# Fitting a helical minibinder to a Legionellaceae secreted endonuclease

This site on a secreted endonuclease from Legionellaceae posed a problem of mixed chemistry. Its helices displayed aromatic and aliphatic side chains beside amides and charged groups, so a binder had to cover nonpolar surface without stranding polar atoms away from water.

Target sequence: MNKCWVALLITLGLASCSAKNEYYYQTHPDELQQALKACPERQPQGLSCEHMEALATRMNELAYKLQMSPQGFGQKIIALQEAIAKEQSQLNTERNNENLEASLMKKKQDLADHLAVVRWFESPKS

Starting minibinder: SNSDEERQAKIESFKEQLEEFKEILAELEEELEEAGGDDPGILFGILVVKMLMILLEGLIQSLENQ

Co-folded model of the target and the binder:
Amino acid sequence: MNKCWVALLITLGLASCSAKNEYYYQTHPDELQQALKACPERQPQGLSCEHMEALATRMNELAYKLQMSPQGFGQKIIALQEAIAKEQSQLNTERNNENLEASLMKKKQDLADHLAVVRWFESPKS
Amino acid sequence: SNSDEERQAKIESFKEQLEEFKEILAELEEELEEAGGDDPGILFGILVVKMLMILLEGLIQSLENQ
């Protein structure tokens, strides 16, 4: 546990020191499923059952979009990357713009969710 | 009462989606066999549908447990 002191200045967060976090479950759908099946009787470590249900719902919606249009899914990733770069540049000149900060954080989360779905197929589950 | 009705509606919707994906999976598996068992596009589609079913099964069970 003392090894949680690795300095990642951009990604600092107490969640990086917990046993399992949202990112872990996003990239391990079989463990997400098992945790959900034990809810609400057994609370998983790191996330509440309510958060697990919301996470699984978001991931399911994204996987459905990927099934319907792989090209559209890829175009969305590119658009998010471009929008994030633009909003980051704007924030550098409009410091303390809370609306811009919230928009940027939402887009970063949305991008992370899309990339997590892609990563399921880079790590053989079966 | 409304919260119970809302929960049961979600369960039923997820079960309908799960049954739809079971049918789609069967169609993809048949298409894969017709393509000779090694079509990367069909294999990708099968993996996505299996992931959707994994998530739906977890969500359904969680809601049924209350």

The 66-residue binder met the site mainly through its second helix. Each round compared a variant with the parent, the best design up to that point. All structures and binding effects were computed, and experiments would be needed to confirm them.

## Round 1: V48L

Binder Val48, which rested against target Leu66, Gln67 and Phe121, became leucine. Predicted affinity increased, and the substitution was kept. Leu48 retained those partners and added target Ala63, suggesting that the extra carbon filled available space.

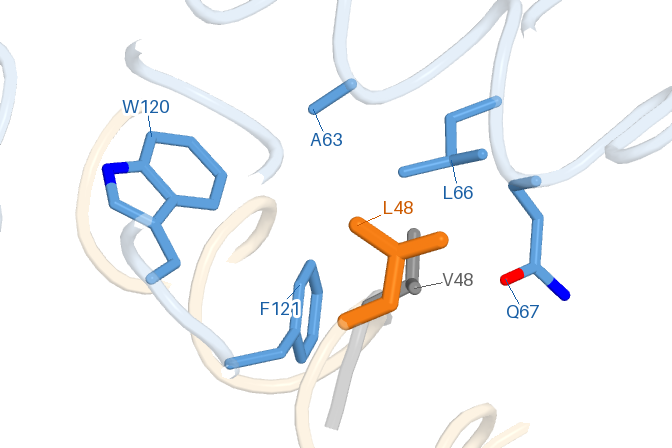
V48L, with the old side chain gray, the new one orange, and target Ala63, Leu66, Gln67, Trp120 and Phe121 blue. These views use one predicted model apiece and draw its polar contacts as dashes; only those that persist from model to model count as bonds in the text.

## Round 2: L59V

Valine replaced binder Leu59, which lay against target Leu36, Glu53 and Ala56. The variant was predicted to bind far worse and was dropped. No reliable bound arrangement emerged, but valine's shorter reach and lower helix propensity were plausible causes.

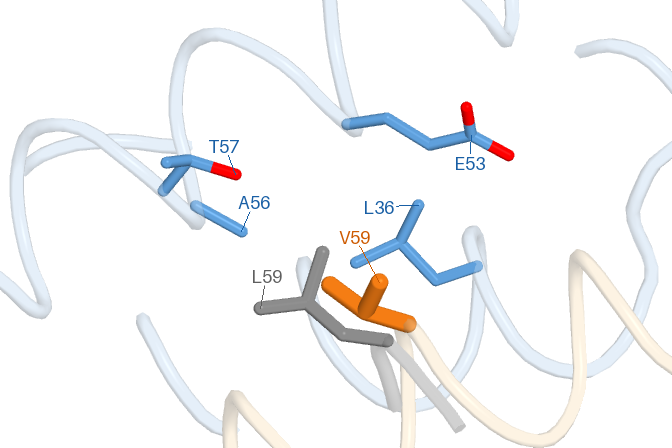
L59V beside target Leu36, Glu53 and Ala56.

## Round 3: L52R

Binder Leu52, touching target Asn60, Ala63 and Tyr64, became arginine. This was expected to help, and the variant became the parent. Arg52 still covered Ala63 and Tyr64 while hydrogen bonding to target Asn60 and Gln67. A nonpolar stem with a polar tip apparently suited this mixed patch, outweighing a few contacts lost elsewhere.

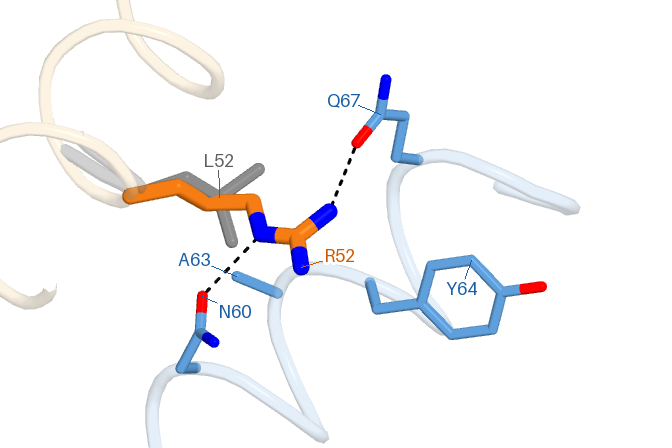
L52R among target Asn60, Ala63, Tyr64 and Gln67.

## Round 4: R52T and I54Q

Threonine replaced binder Arg52, the partner of target Asn60 and Gln67, while glutamine replaced binder Ile54, which touched target Pro29, Asp30 and Gln33. Predicted affinity decreased sharply, and neither was kept. Thr52 scarcely reached the target, and Gln54 retained only Gln33. Either loss could have been responsible, and a new hydrogen bond from binder Gln17 to Asn60 did not compensate.

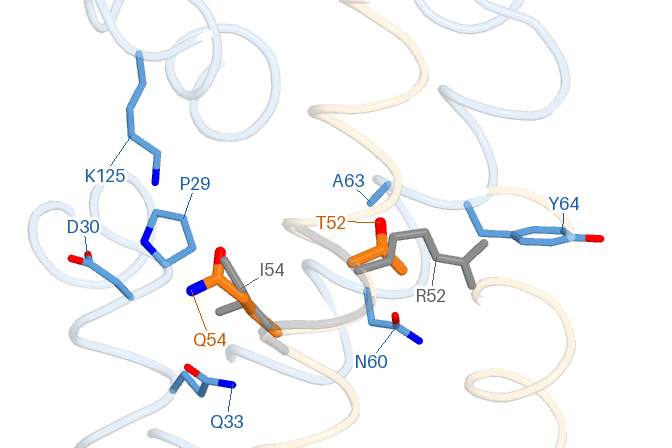
R52T and I54Q with target Pro29, Gln33, Asn60 and Tyr64.

## Round 5: R52Y

Binder Arg52, bridging target Asn60 and Gln67, was next exchanged for tyrosine. This was expected to hurt greatly, so arginine stayed. The complex could not be modelled with confidence; perhaps a rigid ring could not follow arginine's flexible path between the two amides.

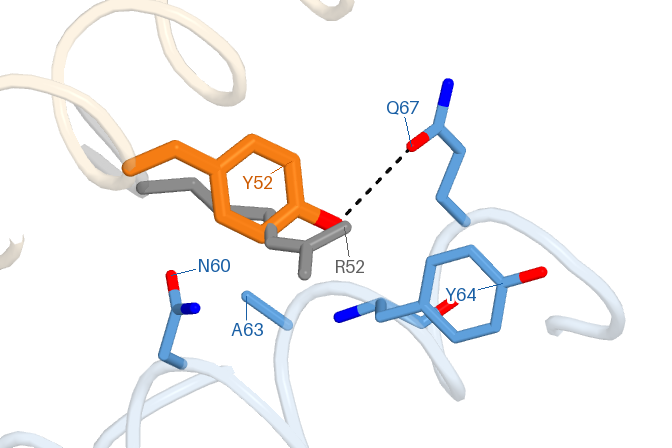
R52Y near target Asn60, Ala63, Tyr64 and Gln67.

## Round 6: L55V

Binder Leu55, seated mid-helix against target Ala56, Met59, Asn60 and Trp120, became valine. Predicted affinity decreased steeply, and the parent stood. Val55 reached only Ala56 and Trp120, implying that this position needed length as well as hydrophobicity.

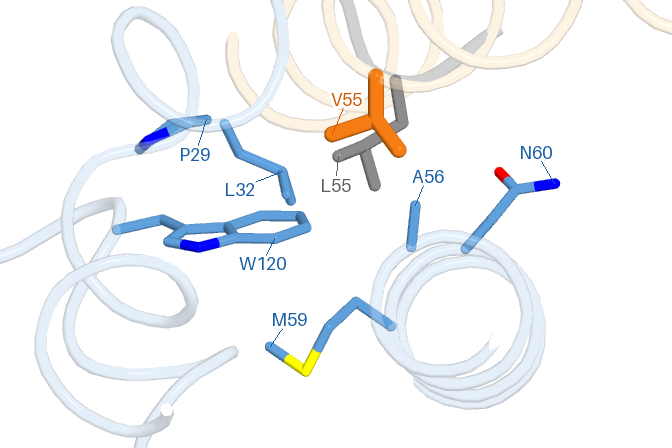
L55V facing target Ala56, Met59, Asn60 and Trp120.

## Round 7: L55H

Histidine then replaced the same binder leucine beside target Met59 and Trp120. The variant was predicted to bind much worse and was set aside. Its placement was uncertain, but burying a polar ring in these largely nonpolar surroundings would probably have been costly.

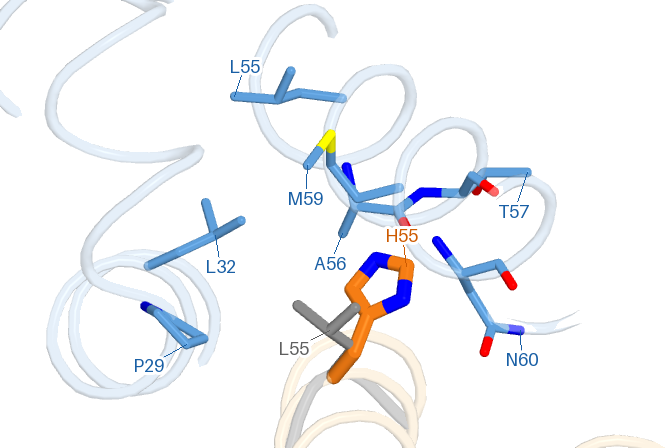
L55H overlaid on the parent's pose, near target Leu32, Ala56, Met59 and Asn60.

## Round 8: F44L and N65F

Binder Phe44, which contacted target Leu66 and Phe121, became leucine. At the helix's other end, binder Asn65, hydrogen bonded to the backbone of target Lys37 and Cys39, became phenylalanine. The pair was expected to hurt severely and was discarded. No dependable structure resulted, and the cost could have come from reduced aromatic packing, the missing amide, or both.

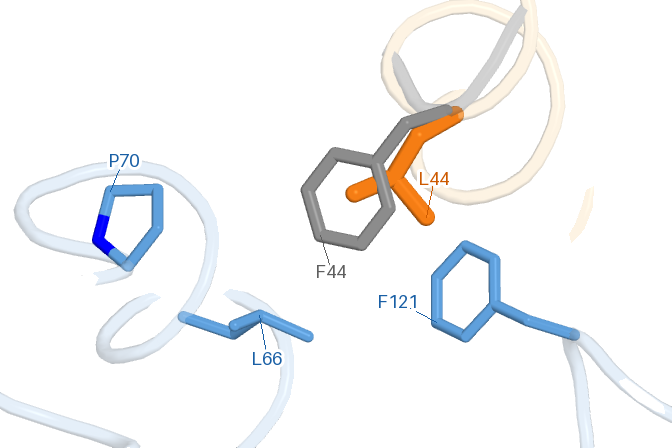
F44L overlaid on the parent's pose, near target Leu66, Pro70 and Phe121.

## Round 9: I54K

Lysine replaced binder Ile54, next to target Pro29, Asp30 and Gln33. Predicted affinity decreased greatly, so isoleucine remained. Lys54 gained a salt bridge with Asp30 and a hydrogen bond to the backbone of target Ser126, but left Pro29. Polar bonds must compete with water, and these probably did not repay the lost nonpolar packing.

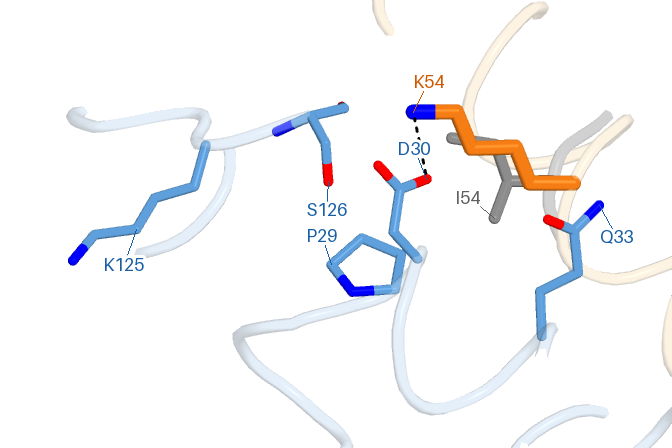
I54K with target Pro29, Asp30, Gln33 and Ser126.

## Round 10: L48S and L59K

Binder Leu48, against target Ala63, Leu66, Gln67 and Phe121, became serine, while binder Leu59, against target Glu53 and Ala56, became lysine. The variant was predicted to bind far worse and was not retained. It could not be placed reliably. Removing two hydrophobic contact residues was a likely cause, though their separate costs were unknown.

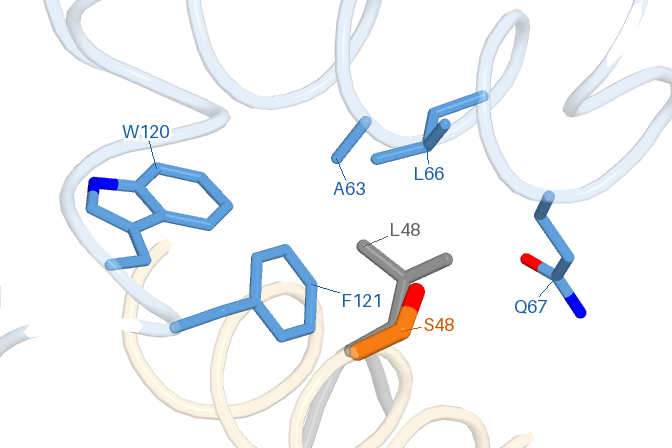
L48S overlaid on the parent's pose, near target Ala63, Leu66 and Phe121.

## Round 11: L55G and Q61M

Glycine replaced binder Leu55, the neighbour of target Met59 and Trp120, and methionine replaced binder Gln61, which leaned on target Lys37. Predicted affinity decreased sharply, leaving the parent in place. No convincing complex emerged. Glycine could have left a cavity and loosened the helix, but a contribution from Q61M could not be excluded.

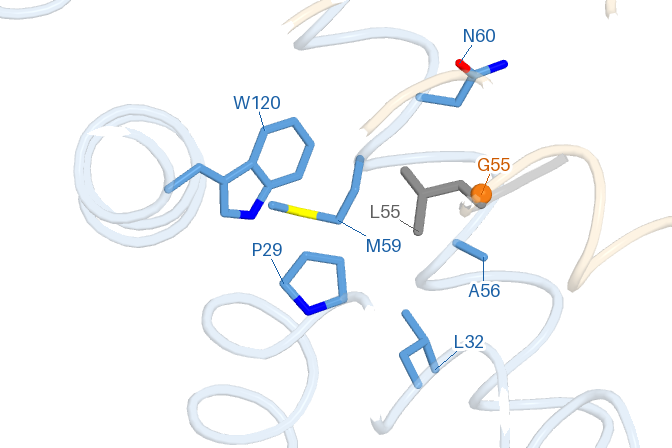
L55G overlaid on the parent's pose, near target Met59, Asn60 and Trp120.

## Round 12: L48F

Binder Leu48, lying among target Ala63, Leu66, Gln67 and Phe121, became phenylalanine. This was expected to hurt badly, and leucine was retained. Both Phe48 and binder Phe44 lost touch with Leu66, suggesting that the bulky ring shifted the helix. The space seemed to fit leucine better than either a smaller or a larger residue.

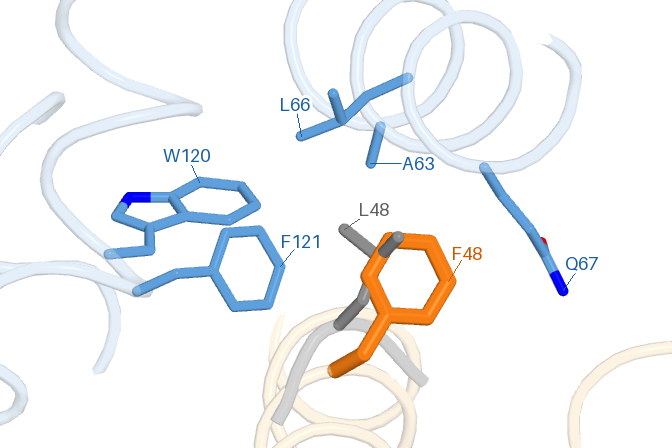
L48F among target Ala63, Leu66, Gln67 and Phe121.

## Round 13: M51Y

Tyrosine replaced binder Met51, which touched target Pro29, Trp120 and Lys125. Predicted affinity was essentially unchanged, so methionine stayed. Tyr51 contacted target Pro29, Met59, Ala63, Trp120 and Phe121 and hydrogen bonded to the backbone of target Gln26. These richer contacts did not explain the neutral result.

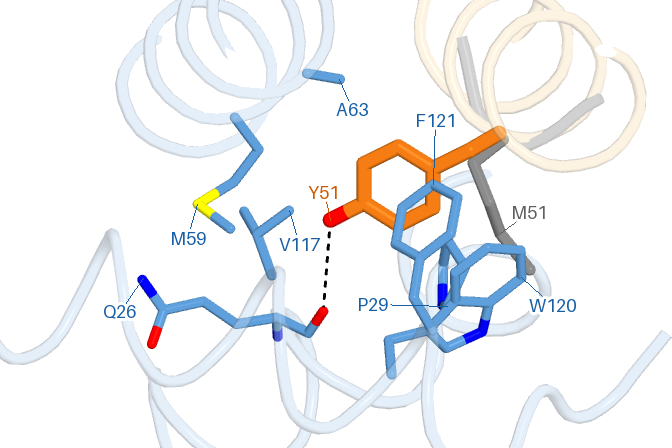
M51Y with target Gln26, Pro29, Met59, Trp120 and Phe121.

## Round 14: G45M and Q66K

Binder Gly45, which had no consistent target contact, became methionine, and the terminal Gln66, hydrogen bonded to target Glu53, became lysine. The variant was predicted to bind better and became the parent. Met45 reached target Gln67, while Lys66 formed a salt bridge with Glu53. Added packing, a steadier helix or charge pairing could each have contributed, as neither substitution was tested alone.

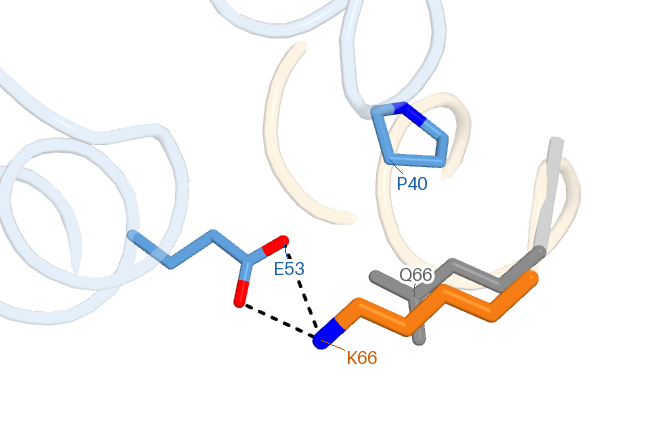
Q66K beside target Pro40 and Glu53.

## Round 15: I54N

Asparagine replaced binder Ile54, which covered target Pro29 and Gln33 and made a backbone hydrogen bond to the latter. Predicted affinity decreased steeply, and the substitution was dropped. Asn54 still touched both residues but lost that bond. As with glutamine and lysine, a polar side chain seemed a poor match for the proline ring.

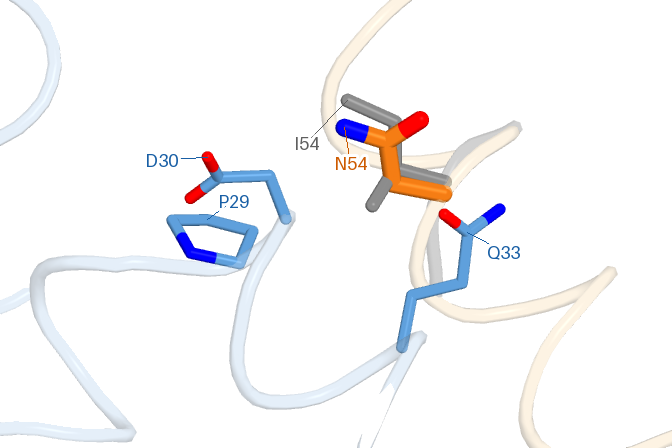
I54N near target Pro29, Asp30 and Gln33.

## Round 16: F21L

Phe21, on the binder's first helix and only grazing target Gln67, became leucine. This was expected to help and was carried forward. Leu21 was similarly peripheral, but binder Gln17 gained a hydrogen bond to target Asn60, binder Leu56 met the same residue, and binder Leu48 reached target Trp120. The benefit was probably indirect, with the smaller side chain letting its neighbours settle.

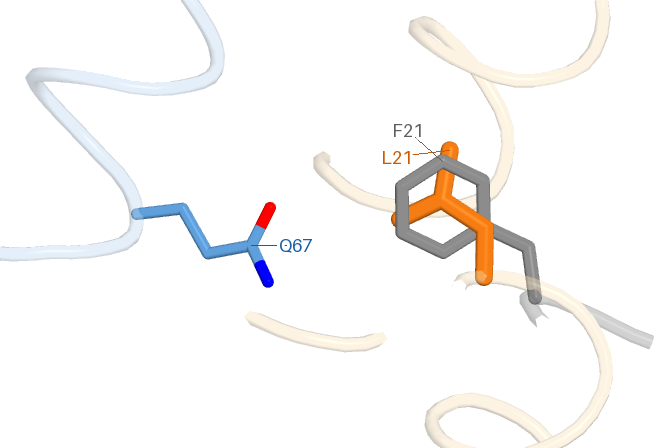
F21L beside target Gln67.

## Round 17: L59K and K66R

Binder Leu59, against target Glu53 and Ala56, became lysine, and binder Lys66, paired with Glu53, became arginine. The variant was predicted to bind much worse and was discarded. No trustworthy bound structure emerged. Because K66R preserved the charge and other Leu59 variants had fared poorly, L59K was the likelier cause, though it was never isolated.

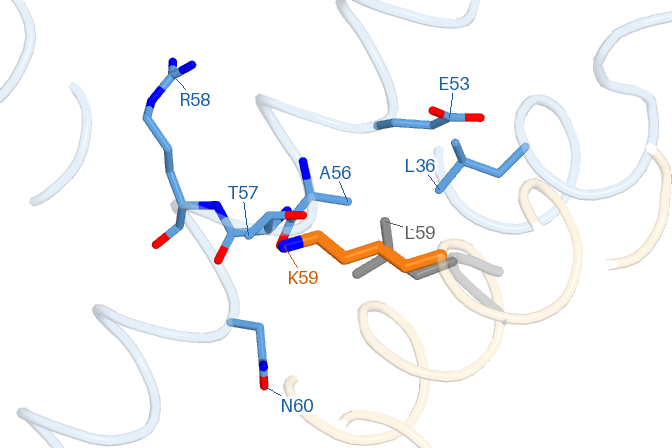
L59K overlaid on the parent's pose, near target Leu36, Glu53 and Ala56.

## The resulting design and the site's preferences

The best design came from round 16 and carried F21L, G45M, V48L, L52R and Q66K. It was predicted to bind far better than the start, through a confidently modelled interface.

Final sequence: SNSDEERQAKIESFKEQLEELKEILAELEEELEEAGGDDPGILFMILLVKMRMILLEGLIQSLENK

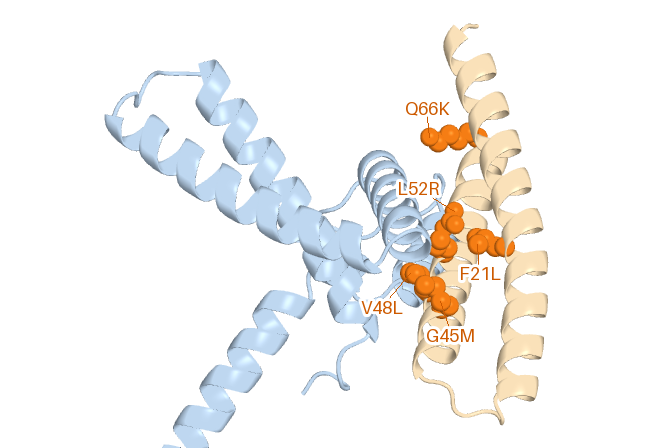
The final complex, with the target pale blue, the binder pale orange and side chains differing from the start as orange spheres.

The predictions favored a closely fitted nonpolar face on the binder's second helix: Leu48 against target Ala63, Leu66 and Phe121; Ile54 against target Pro29; Leu55 against target Met59 and Trp120; and Leu59 against target Ala56. Binder position 51 accepted methionine or tyrosine, while position 21 favored leucine over phenylalanine.

Among polar residues, they favored binder Arg52, long and flexible enough to join target Asn60 and Gln67. Binder Phe44, Met45, Asn65 and Lys66 belonged to the preferred pattern too, although their support came only from paired substitutions.

They disfavored shorter or polar residues at binder positions 55 and 59, polar residues at 54, and the aromatic rings tried at 48 and 52. Overall, new polar bonds were expected to help where the existing nonpolar packing was largely preserved.